# Side-chain replacements in a minibinder against an AsnC/Lrp protein

The binder covers an exposed strand of the target, the helical surface beside it and the stretch of chain that follows the strand. The target is an AsnC/Lrp ligand-binding domain protein from Actinomycetes, a member of a transcription regulator family.

Target sequence: MIRGFYTDLDPVAVGLPLQAMIAVNLQSSARGRIRNFIQQIRRKPQVMDVYFLAGPDDFILHVAARDTEDLRSFVVENLNADADVAGTQTSLIFEHLRGAAPL

Starting binder, 93 residues: SNSDEAEAQRVIDAMRASPRIWRLISGLVGLSVAEAKAAARENPGEVERKPGVAAFSFRASETQWVEVKGIRDKDNPDYYNIIITLRMRNPRQ

Predicted structure:
Amino acid sequence: MIRGFYTDLDPVAVGLPLQAMIAVNLQSSARGRIRNFIQQIRRKPQVMDVYFLAGPDDFILHVAARDTEDLRSFVVENLNADADVAGTQTSLIFEHLRGAAPL
Amino acid sequence: SNSDEAEAQRVIDAMRASPRIWRLISGLVGLSVAEAKAAARENPGEVERKPGVAAFSFRASETQWVEVKGIRDKDNPDYYNIIITLRMRNPRQ
Repeated sequence: MIRGFYTDLDPVAVGLPLQAMIAVNLQSSARGRIRNFIQQIRRKPQVMDVYFLAGPDDFILHVAARDTEDLRSFVVENLNADADVAGTQTSLIFEHLRGAAPL
Repeated sequence: SNSDEAEAQRVIDAMRASPRIWRLISGLVGLSVAEAKAAARENPGEVERKPGVAAFSFRASETQWVEVKGIRDKDNPDYYNIIITLRMRNPRQ
């Protein structure tokens, strides 16, 4: 059971346990079309939220997927395959690993 | 300090040895685990060893770079949170 968040996805889209943040950079020639791009990408069922950034990235997507193969398919098919996208950076946060305690 | 650097190296070694981390990388980059590990051996990137921060990176393919970073948990300092990042670049149009 996932706790502490929700999605705008249709309830039928149950079973999307993997969360990721995707920073998206558009080609310089495409930045005047950023609002249209966001309008289209926001309709994809995997997209939970979109955030604008003041910084080197144009925006961040918060997405949900079944697993990393599903996440890769989303990124490739909807972002990197688009000629207006210069690049993406997809980040997963998970798992604690034990480190040595400092003395 | 030397103890901080040694701790960071142990975290790097644990991340490199984790089958779960490699399964996640495999799905992200669209390579088998064996192929992803081979890419990491053949195209290693920067290693980061700072107090509370341990990372390794590699080029998975011509357009894909992977970083695996551990950051010490502020509330549970015996443990590290792991961040896997895939960067993909399209050719300039």

All structures and outcomes here come from computational prediction, and no binding was measured.

At the start, the binder's fourth strand pairs with the target backbone at Thr88, Thr90, Leu92 and Phe94. Its second helix rests against target Thr68, Leu71, Leu92 and Phe94. Each candidate is compared with the working design, meaning the best one so far.

## Candidate 1

Problem: What does changing tyrosine 80 to phenylalanine do in the binder's fourth strand?

Solution: It is predicted to be neutral, and Tyr80 stays. The backbone hydrogen bond to target Leu97 survives, while contact with target Gly99 goes. The hydroxyl appears to contribute little.

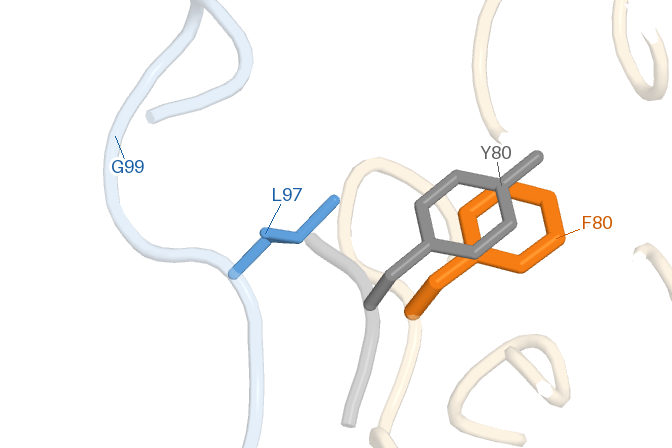
Tyrosine 80 to phenylalanine near target Leu97 and Gly99, with the old side chain gray, the new one orange and target residues blue. Here and below, any dashes link polar atoms that lie close in one sampled model; only those that persist from model to model count as bonds in the text.

## Candidate 2

Problem: How does methionine 88 to glutamate, late in the same strand, fare?

Solution: Predicted affinity increases, and Glu88 joins the working design. Methionine lies against target Val76 and Asn80, whereas glutamate hydrogen-bonds to Asn80 and keeps the backbone pairing with target Thr88. A carboxylate plausibly suits the asparagine's amide.

The binder's following loop also gains contacts with target Asn80, Ala81 and Asp82, although two hydrogen bonds to target Arg72 are lost elsewhere.

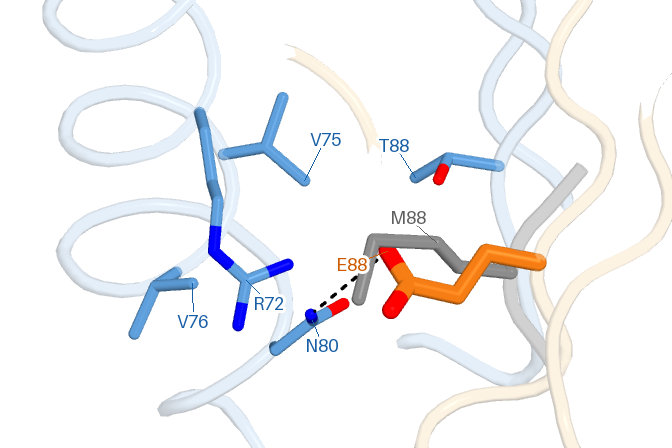
Methionine 88 to glutamate, with target Arg72, Val75, Val76, Asn80 and Thr88.

## Candidate 3

Problem: What follows from proline 91 to leucine in the binder's terminal loop?

Solution: This candidate is predicted to bind worse, so Pro91 remains. Proline rests on target Asn80, but leucine finds no lasting partner, and binder Gln93 loses a hydrogen bond to the backbone of target Ala83. Proline's rigid ring may hold the loop in place.

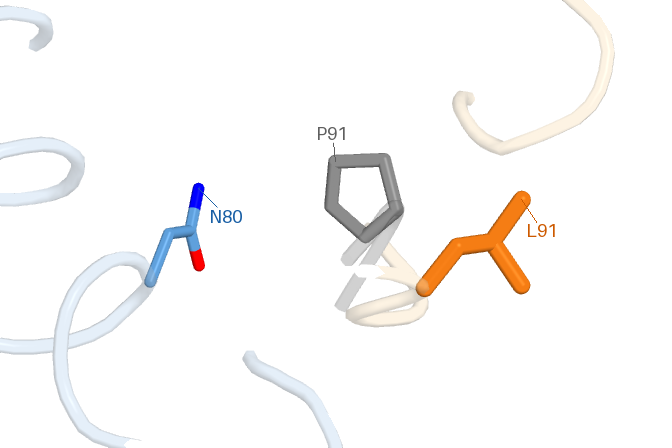
Proline 91 to leucine beside target Asn80.

## Candidate 4

Problem: Does tyrosine 79 to leucine, in the binder's fourth strand, alter the prediction?

Solution: Predicted affinity is essentially unchanged, and Tyr79 is kept. Both side chains touch target His96 and Arg98, suggesting that this contact needs no aromatic ring.

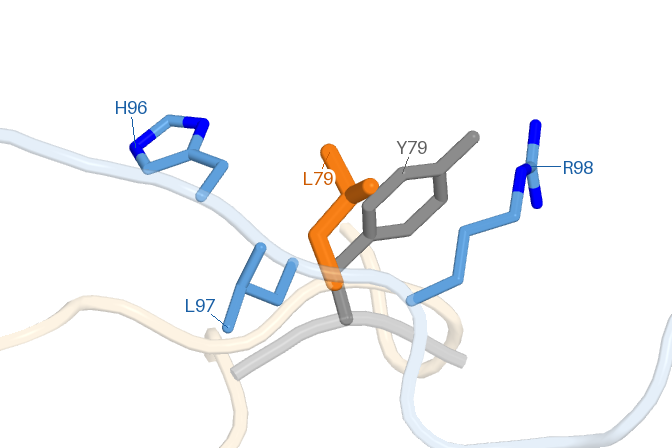
Tyrosine 79 to leucine, with target His96, Leu97 and Arg98.

## Candidate 5

Problem: What is the effect of isoleucine 82 to valine, further along that strand?

Solution: The two are level by the score, so Ile82 stays. The smaller valine keeps contact with target Leu97 but no longer rests on Phe94, and its backbone hydrogen bond moves from target Phe94 to Glu95. The contacts do not explain why this costs so little.

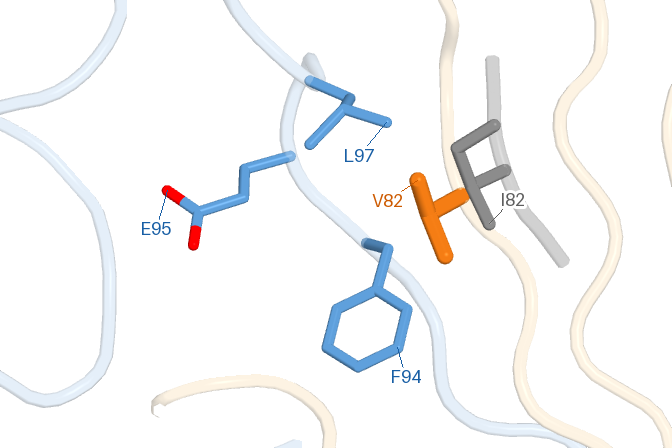
Isoleucine 82 to valine near target Phe94, Glu95 and Leu97.

## Candidate 6

Problem: How does the binder respond to glutamate 88 to asparagine?

Solution: Predicted affinity decreases sharply, and Glu88 is retained. Asparagine still hydrogen-bonds to target Asn80 and Thr88, and it also presses against Asn80. Elsewhere, binder Leu24, Val29 and Asn90 lose hydrogen bonds to target Thr68, Arg72 and Asn80, respectively.

A bond to Asn80 is evidently not enough. Glutamate's reach or charge may matter, but this replacement changes both.

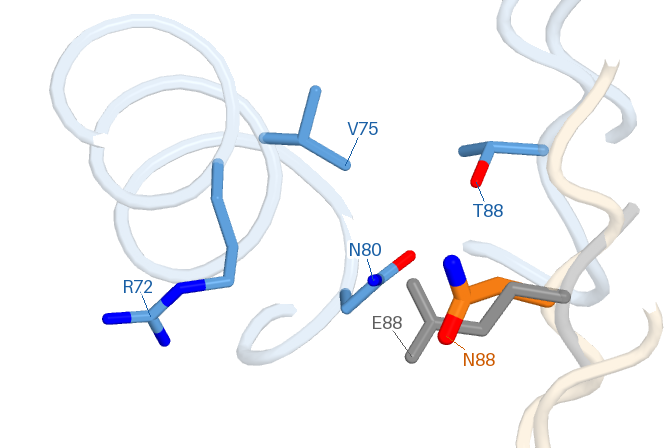
Glutamate 88 to asparagine, with target Arg72, Val75, Asn80 and Thr88.

## Candidate 7

Problem: With Glu88 now in the binder, what does tyrosine 80 to phenylalanine do?

Solution: It is again predicted to be neutral and is not adopted. Of tyrosine's backbone bonds to target His96 and Leu97, phenylalanine keeps the latter, and it adds contact with target Gly99. The hydroxyl still seems dispensable.

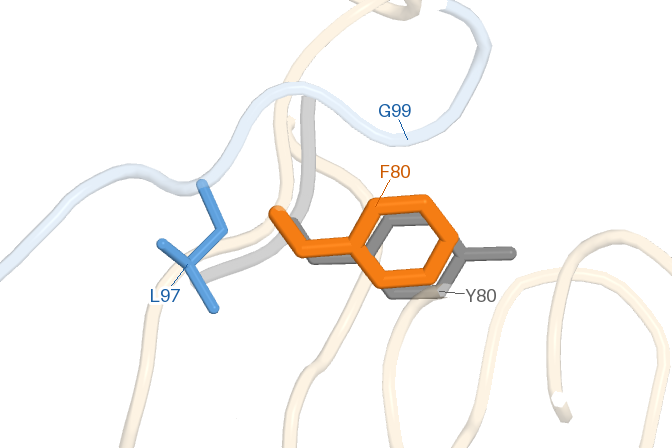
Tyrosine 80 to phenylalanine beside target Leu97 and Gly99.

## Candidate 8

Problem: What comes of arginine 87 to asparagine in the binder's pairing strand?

Solution: Predicted binding is about the same, and Arg87 stays. Arginine only grazes target Thr88 and Gln89, while asparagine touches and hydrogen-bonds to Gln89. That gain may be offset by contacts lost with target Leu97 and Arg98 at the strand's other end.

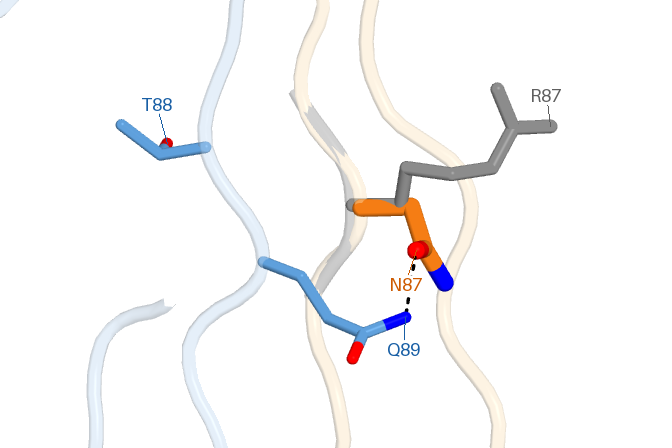
Arginine 87 to asparagine near target Thr88 and Gln89.

## Candidate 9

Problem: What happens with tyrosine 80 to isoleucine in the binder?

Solution: This is predicted to improve binding, and Ile80 is carried forward. Isoleucine keeps the backbone bond to target His96, gives up the one to Leu97 and lies against Arg98. Binder Glu7 gains a salt bridge to that arginine, and binder Ser18 gains packing and a hydrogen bond with target Leu103. Binder Tyr79 and Ile82 lose some contacts.

Isoleucine branches close to the backbone and favors strand geometry. It may let the target's tail settle differently, in a way that neither aromatic residue does.

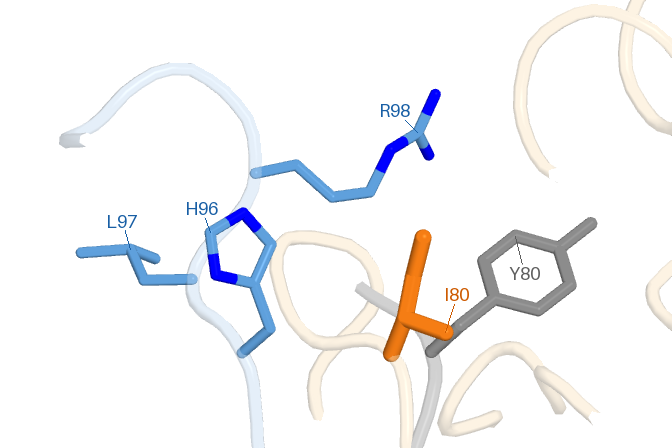
Tyrosine 80 to isoleucine, with target His96, Leu97 and Arg98.

## Candidate 10

Problem: How does glutamine 93 to serine, at the binder's last position, compare?

Solution: It ties by the score, leaving Gln93 in place. Glutamine merely brushes target Gln27, and serine brushes Gln27 and Ala86, so neither seems to contribute much.

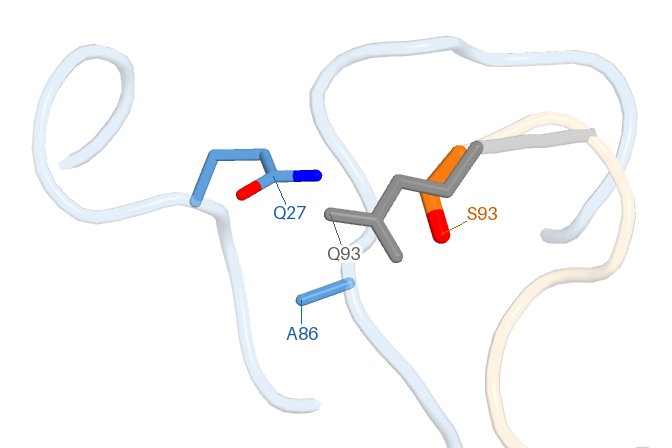
Glutamine 93 to serine near target Gln27 and Ala86.

## Candidate 11

Problem: What does arginine 23 to valine do in the binder's second helix?

Solution: The replacement is predicted to be neutral and is set aside. Both residues make only marginal contact with target Thr68. Binder Ile84 gains contact with target Phe94 while binder Leu28 loses target Leu71, possibly an even trade.

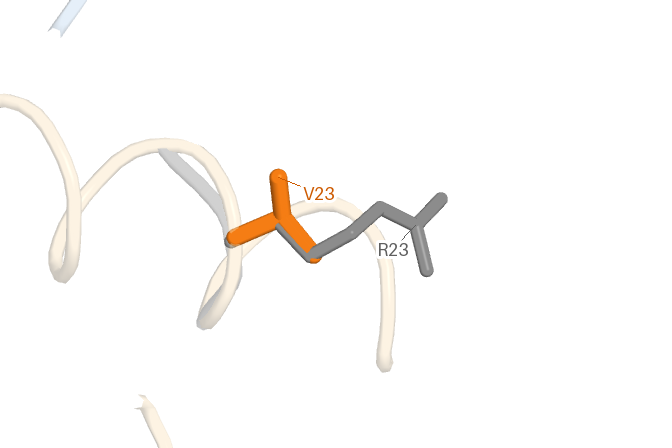
Arginine 23 to valine, with no target residue near enough to draw.

## Candidate 12

Problem: What results from glutamate 7 to alanine in the binder's first helix?

Solution: It is predicted to impair binding, so Glu7 stays. Alanine cannot form the salt bridge to target Arg98, and binder Ser18 lets go of target Leu103. Binder Ile84 gains contact with target Phe94, and the binder's own Arg72 no longer sits near the like-charged target Arg98, but these apparently fail to compensate. The salt bridge probably helps anchor the target's tail.

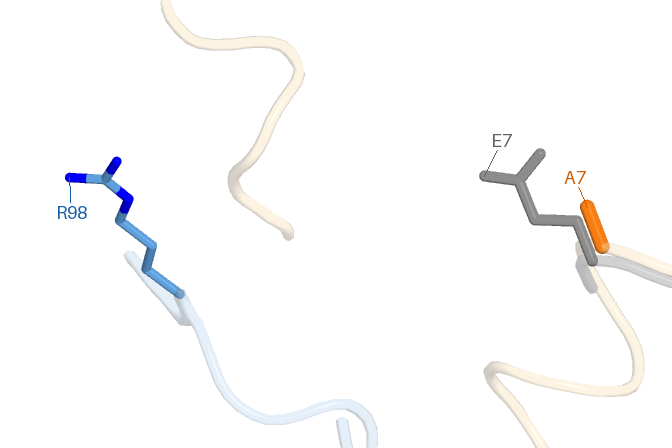
Glutamate 7 to alanine beside target Arg98.

## Candidate 13

Problem: How does leucine 86 to valine fare in the binder's fourth strand?

Solution: Predicted affinity holds steady, and Leu86 is kept. Either residue pairs with target Thr90 through the backbone, which may explain the tolerance. Target Arg72 gains a salt bridge with binder Glu88 but loses its hydrogen bond to binder Val29.

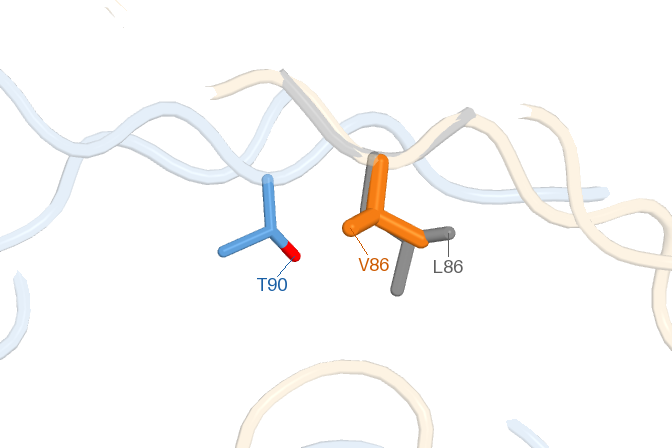
Leucine 86 to valine near target Thr90.

## Candidate 14

Problem: What is the effect of aspartate 78 to asparagine, in the binder loop before that strand?

Solution: This candidate is predicted to bind about equally well, and Asp78 remains. Both residues bond to target Arg98 backbone to backbone, which requires no side-chain charge. Binder Ile84 gains contact with target Phe94 without evident benefit.

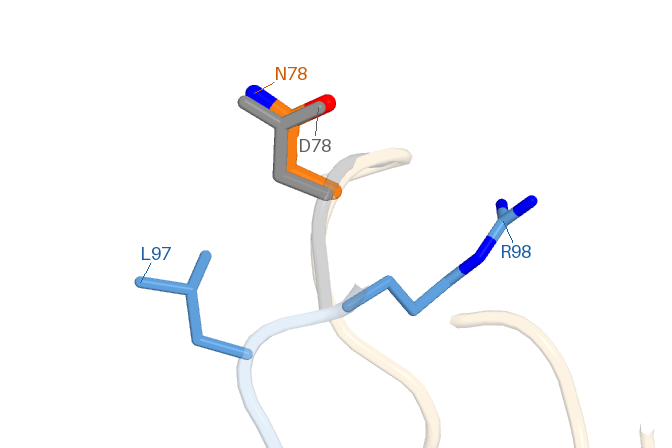
Aspartate 78 to asparagine, with target Leu97 and Arg98.

## Candidate 15

Problem: What follows from glutamate 88 to threonine in the binder?

Solution: It is predicted to be strongly deleterious, and Glu88 stays. Threonine keeps the backbone pairing with target Thr88 but touches Asn80 without hydrogen-bonding to it. Binder Asn90 and Pro91 also stop resting on target Asn80, although binder Ile84 gains contact with target Phe94.

Like asparagine, threonine is short and uncharged. Methionine is long yet also inferior by the score, so the position seems to favor reach combined with a carboxylate.

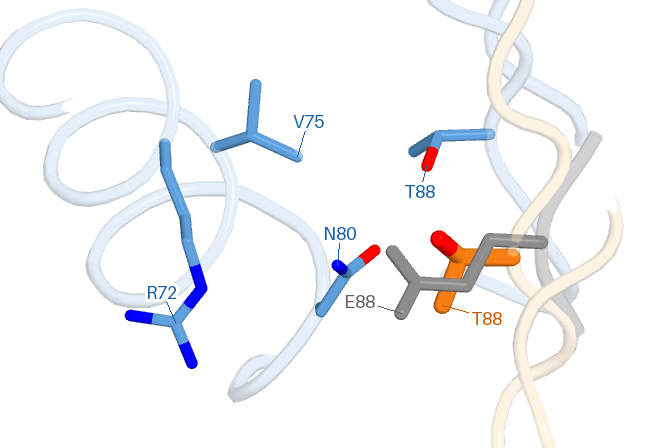
Glutamate 88 to threonine, with target Arg72, Val75, Asn80 and Thr88.

## Candidate 16

Problem: What does proline 77 to alanine do in the loop before the binder's fourth strand?

Solution: No real change in binding is predicted, and Pro77 is retained. Both residues hydrogen-bond to target Arg98 through their backbone, so the ring appears unnecessary for this contact.

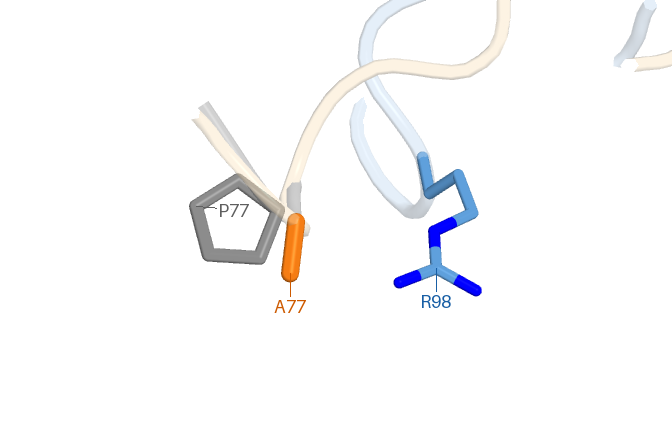
Proline 77 to alanine beside target Arg98.

## The final design and what this target wants

The best design is candidate 9, which combines methionine 88 to glutamate with tyrosine 80 to isoleucine. It is far superior to the start by the score, and its interface is predicted with confidence.

Final binder: SNSDEAEAQRVIDAMRASPRIWRLISGLVGLSVAEAKAAARENPGEVERKPGVAAFSFRASETQWVEVKGIRDKDNPDYINIIITLRERNPRQ

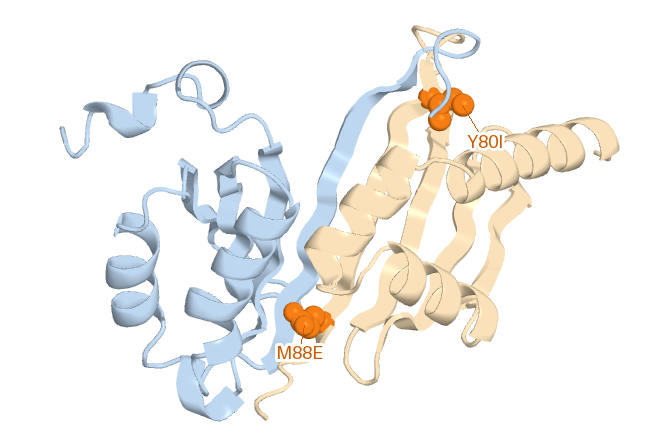
The final complex, with the target pale blue, the binder pale orange and the replaced side chains, Ile80 and Glu88, as orange spheres.

The predictions favor a binder strand whose residues 80, 82, 84, 86 and 88 pair with the backbone of target His96, Phe94, Leu92, Thr90 and Thr88. Beside it, binder Leu24 and Leu28 cover the largely hydrophobic patch around target Leu92, although no candidate tests them.

Side-chain choice matters most near the strand's ends. Around target Asn80, the predictions favor glutamate at binder position 88 and proline at 91. Around target Arg98, they favor isoleucine over an aromatic ring at binder position 80, along with an acidic partner at 7.

The replacements to avoid are short, uncharged residues at 88, leucine at 91 and alanine at 7. Those tried at binder positions 23, 77, 78, 79, 82, 86, 87 and 93 are tolerated but bring no predicted gain, even when they add a contact.